The target is the T3SS negative regulator GrlR.

Target sequence: MTIRNGLYHIRIEMLDAVQGGNQGVMVLRDGTMRGGDSFFFAYGSYTSADGKWKGELTNEEHSPSFDERPVWGRKVVTIGFSGTYTDDTAYGEGIALAGKQSIRFKGNLRLLVPD

Starting minibinder sequence: MKEYSYADLDEDGKVTMFAFFYYEDGLFYVVKSGKANISPLEYFELLLEADFDKAVAYEPDDEDMPDEAKEFVEDVLEEN

Computed backbone of the complex, before any changes:
């Protein structure tokens, strides 16, 4: 039993920093992830079994933020995560390596369109 | 109390050096640090196993502080 393939909504919440969050979409398909939001795109991989999943994700800027200096122009954020899933949701916790300081986060996924 | 996870990466995205600590009342409480060659997922798993209740306290200029933790002292002091 593995996590379902499909298009998911994803909400990210930072744990180590003041008010930080982001929303986007993510396609999960046979151990690969592809997704993004207004400013970043993401690609990576995962394994899943018995209600547990884990993986790695790369998040790269494709457009600069409106209200911020482009300090992260071609910066790549590398992410490791693990968590659980149900029939139509997934939860993960992970760490984002952006510069020297690592940032812990939570992610919640909700299936929008099953394959 | 702020828990800190600092890491250096190589060109392939592997963690080569890290430190887990918190800073309170002018002291660095080092939980774990060291050199490594691990993936981001392995690094996250290492952090999940860390026991932040079992830290050793150091003054910021303590020569006995682990070298990998010393690398991040200035960054923490600038934030605080």
């Amino acid at each position: 039993m593995t996590i379902r393939n499909g298009l998911y909504h994803i909400r990210i919440e930072m744990l180590d920093a003041v008010q930080g969050g982001n929303q986007g979409v993510m396609v999960l398909r046979d151990g690969t992830m592809r997704g993004g939001d207004s400013f970043f795109f993401a690609y990576g991989s995962y394994t899943s079994a018995d209600g547990k999943w884990k993986g790695e994700l790369t998040n790269e800027e494709h457009s600069p933020s409106f209200d911020e200096r482009p300090v992260w122009g071609r910066k790549v954020v590398t992410i490791g995560f693990s968590g659980t899933y149900t029939d139509d949701t997934a939860y993960g916790e992970g760490i984002a390596l952006a510069g020297k300081q690592s940032i812990r986060f939570k992610g919640n996924l909700r299936l929008l369109v099953p394959d | 109390m702020k828990e800190y996870s600092y890491a250096d990466l190589d060109e392939d995205g592997k963690v080569t050096m890290f430190a887990f600590f918190y800073y309170e009342d002018g002291l660095f409480y080092v939980v774990k640090s060291g050199k490594a060659n691990i993936s981001p997922l392995e690094y996250f798993e290492l952090l999940l196993e860390a026991d932040f209740d079992k830290a050793v306290a150091y003054e910021p200029d303590d020569e006995d502080m682990p070298d990998e933790a010393k690398e991040f002292v200035e960054d923490v002091l600038e934030e605080n």

All structures and effects on binding described here are computational predictions, not measurements.

## Step 1: positions 7 and 72

With A to Y at position 7 and F to E at position 72, the binder ranks lower than the starting design. Originally, A7 in its first strand forms a backbone hydrogen bond with target K100, and F72 in its second helix rests against the same lysine. The variant cannot be placed reliably on the target, so contacts do not explain the loss. Neither change is kept.

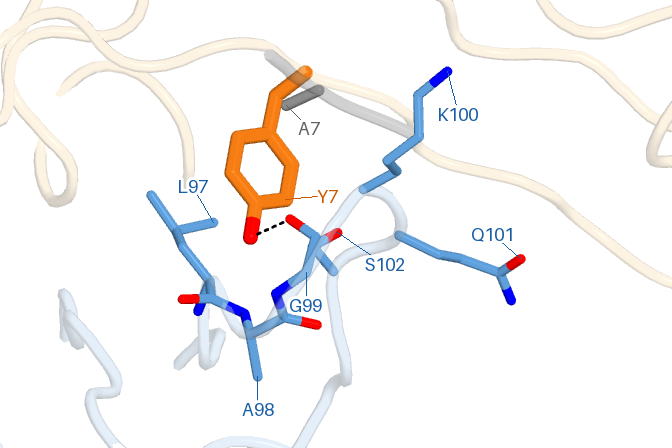
A to Y at binder position 7 near target L97 to S102, with the old side chain gray, the new one orange and target residues blue. Only one of the repeated predictions is pictured each time, with dashes for its possible hydrogen bonds; some don't hold up in repeat predictions, and the text doesn't count them.

## Step 2: positions 7 and 44

Combining A to Y at position 7 with F to H at position 44 makes predicted binding stronger. Y7 retains the backbone bond, lies across target L97 and G99 to S102, and hydrogen bonds to the backbone of A98 and G99. In the binder's first helix, H44 contacts target F81, G94 and I95 as phenylalanine does, but its polar ring also hydrogen bonds to S82 and the E93 backbone. Both residues plausibly help by satisfying exposed backbone groups, though their effects cannot be separated here. This becomes the working design.

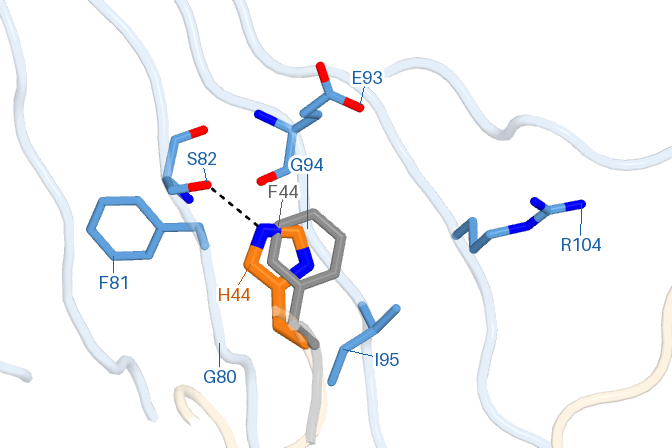
F to H at binder position 44, with target G80 to S82, E93 to I95 and R104.

## Step 3: positions 6 and 75

Y to E at position 6, together with D to S at position 75, weakens predicted binding, and both are dropped. On the first strand, E6 gains a hydrogen bond to target Q101 but loses the tyrosine's packing against K100. On the second helix, S75 gives up the aspartate's salt bridge to that lysine. Either loss could be responsible.

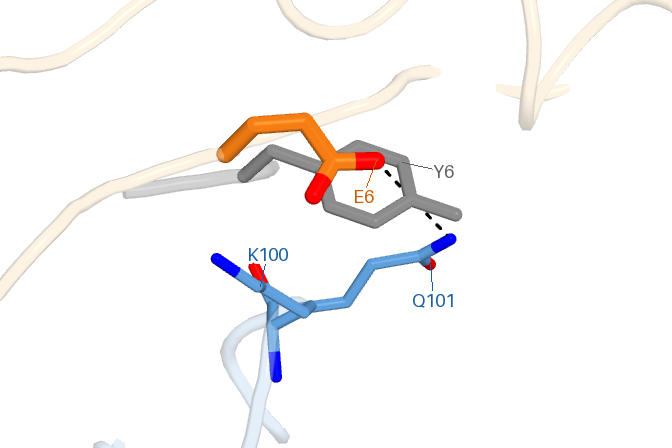
Y to E at binder position 6, beside target K100 and Q101.

## Step 4: positions 40 and 41

The variant with P to L at position 40 and L to N at position 41 ranks lower and is set aside. At the start of the first helix, P40 normally contacts target E56 and L97, while L41 covers K54 to E56 and bonds to E56 through its backbone. No dependable bound arrangement emerges for the variant. Losing a helix-starting proline or a hydrophobic contact may matter, but the cause is unresolved.

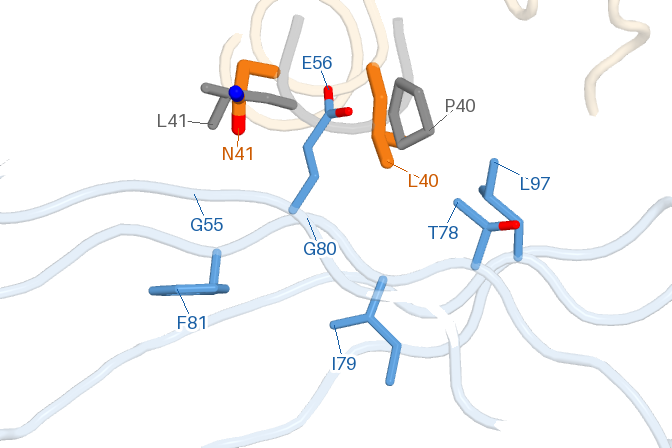
P to L at binder position 40 and L to N at position 41, with target G55, E56, T78 to F81 and L97.

## Step 5: position 5

With S to L at position 5, the binder is predicted to bind more tightly. This first-strand residue loses a side-chain hydrogen bond to target S102, keeps its backbone pairing there and now reaches R104. Binder Y43 also gains a hydrogen bond to target S102, and binder L47 meets target I95. Added nonpolar packing seems to be worth more than the serine hydroxyl. L5 joins the working design.

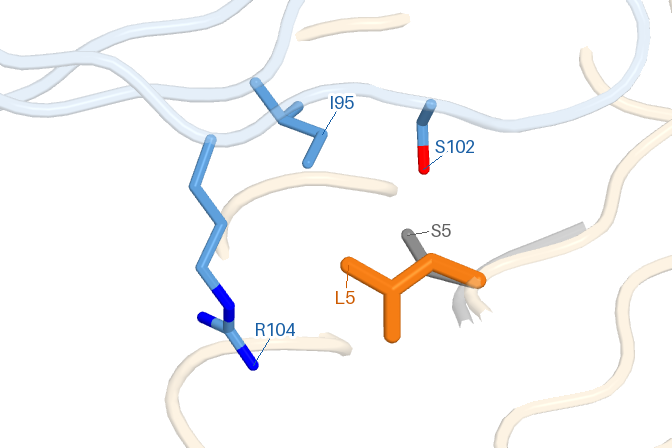
S to L at binder position 5, with target I95, S102 and R104.

## Step 6: position 43

Predicted binding is weaker after Y to E at position 43. From the first helix, tyrosine lies against target I95, L97 and S102. Glutamate preserves the hydrogen bond to S102 but packs only against I95. A smaller, charged side chain is probably a poor cover for this hydrophobic patch, and Y43 stays.

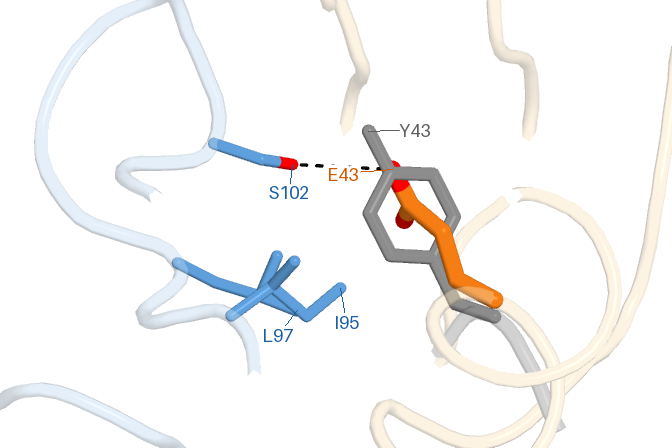
Y to E at binder position 43, with target I95, L97 and S102.

## Step 7: position 48

L to T at position 48 leaves the ranking about the same. This first-helix leucine only grazes target S82 and E93, and threonine makes no persistent contact, suggesting a peripheral position. The working design keeps L48.

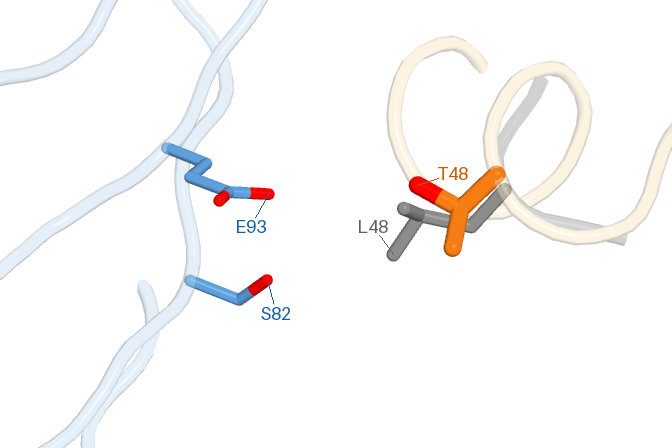
L to T at binder position 48, near target S82 and E93.

## Step 8: position 5

L to A at position 5 makes predicted binding much weaker. The backbone bonds to target S102 survive, but alanine cannot reach R104, and binder L47 loses contact with target I95. As in step 5, the leucine side chain appears to supply packing that strand pairing alone cannot replace. L5 is retained.

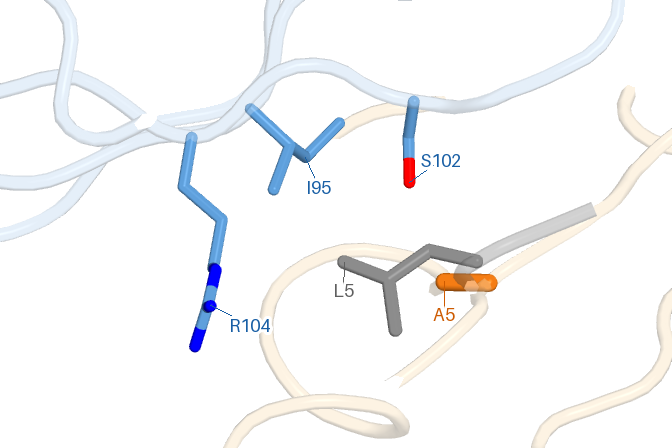
L to A at binder position 5, with target I95, S102 and R104.

## Step 9: position 44

The design ranks far lower with H to N at position 44. Asparagine still touches target G80, G94 and I95, but lacks histidine's contact with F81 and its hydrogen bonds to S82 and E93. Those losses may contribute, and polarity alone seems insufficient here. H44 stays.

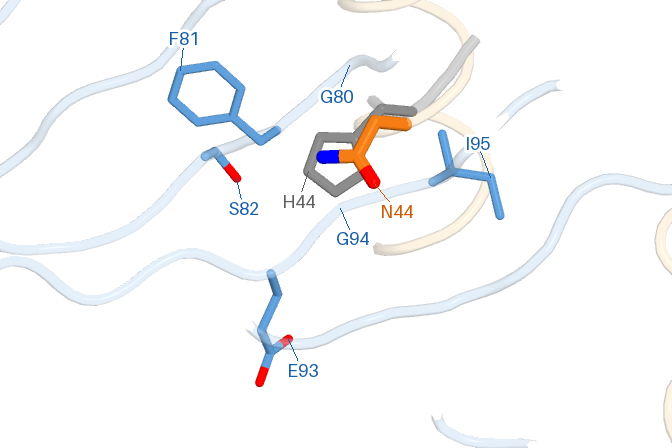
H to N at binder position 44, with target G80 to S82 and E93 to I95.

## Step 10: positions 7 and 15

With Y to M at position 7 and V to W at position 15, the binder is predicted to bind much more weakly. M7 keeps the contact with target L97 and the backbone bond to K100, but loses the broader loop packing and the bonds to A98 and G99. On the second strand, W15 presses against target L97, which valine only brushes. Losing the tyrosine's hold on the loop is a likely cause, although the bulky tryptophan may share the blame. Both changes are discarded.

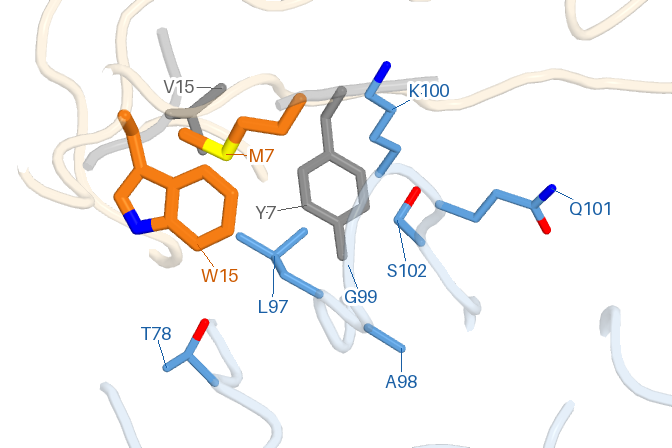
Y to M at binder position 7 and V to W at position 15, with target T78 and L97 to S102.

## Step 11: position 44

After H to T at position 44, predicted binding is essentially unchanged. Threonine contacts only target G80 and I95, without histidine's hydrogen bonds, so those bonds appear dispensable and cannot alone explain step 9. New contacts from binder P40 to target T78 and from binder L41 to target G55 may compensate. The working design retains H44.

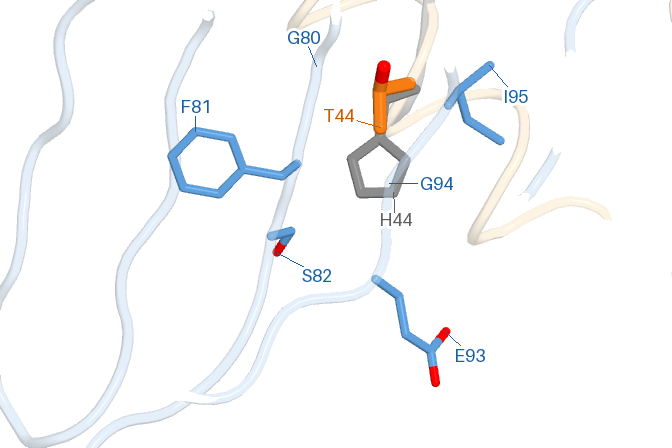
H to T at binder position 44, with target G80 to S82 and E93 to I95.

## Step 12: position 44

H to A at position 44 ranks lower and is not adopted. Like threonine, alanine touches target G80 and I95, forms no hydrogen bonds and comes with the same gains at binder P40 and L41. Its smaller volume, or the accompanying loss of the salt bridge between binder D75 and target K100, might account for the difference. The contacts do not explain why asparagine fares worse still.

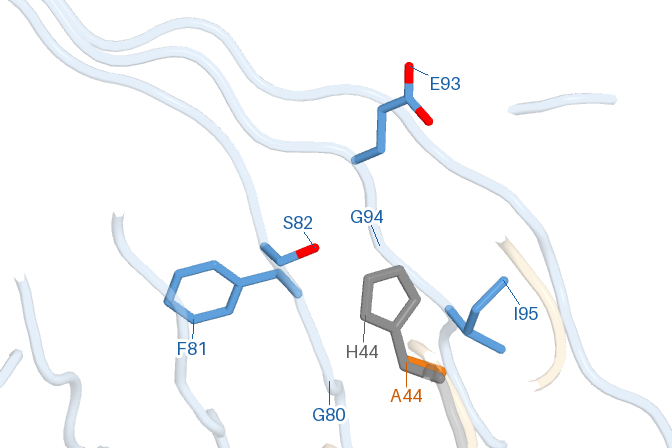
H to A at binder position 44, with target G80 to S82 and E93 to I95.

## Step 13: position 6

Predicted binding is stronger with Y to R at position 6. Arginine keeps the packing against target K100 and hydrogen bonds to Q101. The backbones of binder E3 and L5 also gain bonds to target Q101, while binder Y7 loses its backbone bond to target K100. Since glutamate in step 3 also bonds to Q101, the advantage may lie in a long side chain that does so while still covering K100. R6 is carried forward.

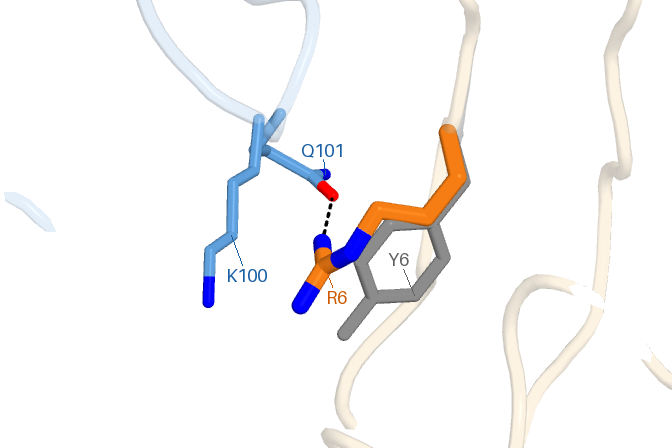
Y to R at binder position 6, beside target K100 and Q101.

## Step 14: positions 5 and 44

L to A at position 5 plus H to L at position 44 ranks far lower, leaving the working design as it is. The changes remove the side chains that reach target R104 and bond to S82 and E93, but the modelled complex is too uncertain to assign new contacts. Because A5 alone causes a large drop, this says little about L44.

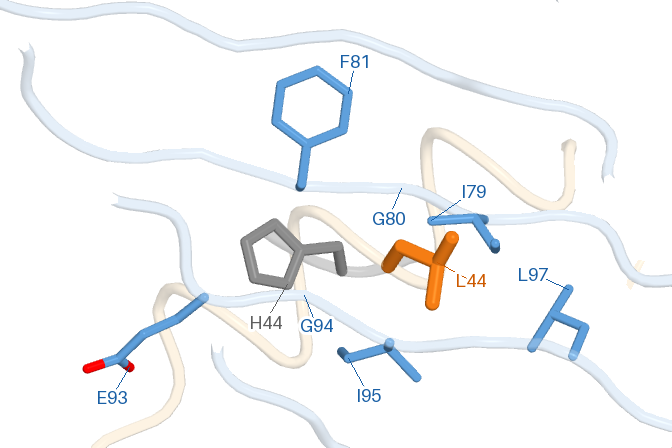
H to L at binder position 44, with target I79 to F81, E93 to I95 and L97.

## Step 15: position 59

E to S at position 59 has no appreciable effect on predicted binding. Neither residue in this binder loop makes lasting contact with the target, and E59 remains.

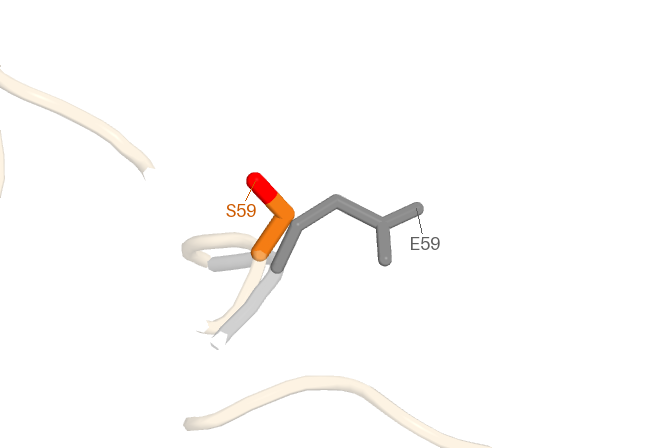
E to S at binder position 59, with no target residue close enough to be drawn.

## Step 16: positions 44 and 52

Given H to Q at position 44 and F to M at position 52, the binder is predicted to bind more weakly. Q44 reproduces histidine's packing and its bond to the target E93 backbone, but not its bonds to S82. Loop position 52 only skims target R104 with either residue. The contacts point toward position 44, although neither change is isolated. Both are dropped.

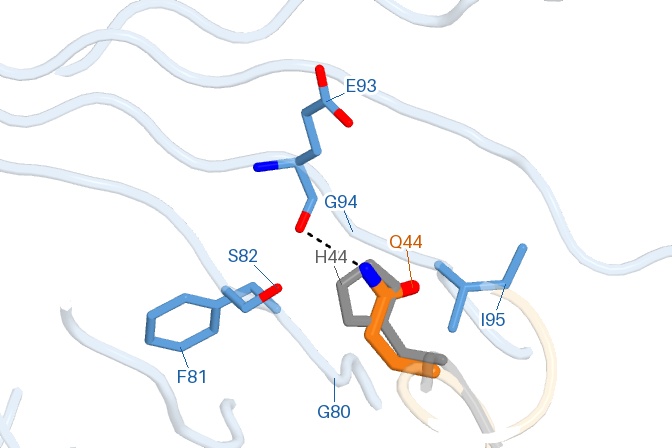
H to Q at binder position 44, with target G80 to S82 and E93 to I95.

## The resulting design

The best design is that of step 13, which ranks far higher than the start and has a confidently predicted interface. It carries S to L at position 5, Y to R at position 6, A to Y at position 7 and F to H at position 44.

Final sequence: MKEYLRYDLDEDGKVTMFAFFYYEDGLFYVVKSGKANISPLEYHELLLEADFDKAVAYEPDDEDMPDEAKEFVEDVLEEN

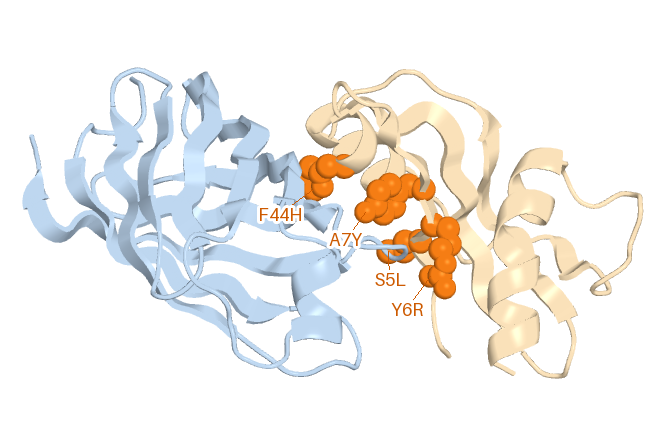
The whole final complex, with the target pale blue, the binder pale orange and side chains that differ from the start as orange spheres.

## What the predictions favor

The predictions favor a binder strand that pairs with the backbone of target S102 and grips the adjoining loop. On that strand, they prefer leucine at position 5 to reach target R104, arginine at 6 to engage K100 and Q101, and probably tyrosine at 7 to cover the loop and bond to its backbone.

On the first helix, they favor an aromatic Y43 over target I95 and L97, and histidine at 44 against target G80 to S82 and E93 to I95, with threonine about equal. Binder P40 and L41 are best left in place beside target E56, as are F72 and D75 on the second helix, though the evidence for these comes only from paired changes. Positions 48 and 59 tolerate the substitutions tried.

The clearest things to avoid for predicted binding are alanine at position 5 and asparagine at 44, followed by glutamate at 43 and alanine at 44.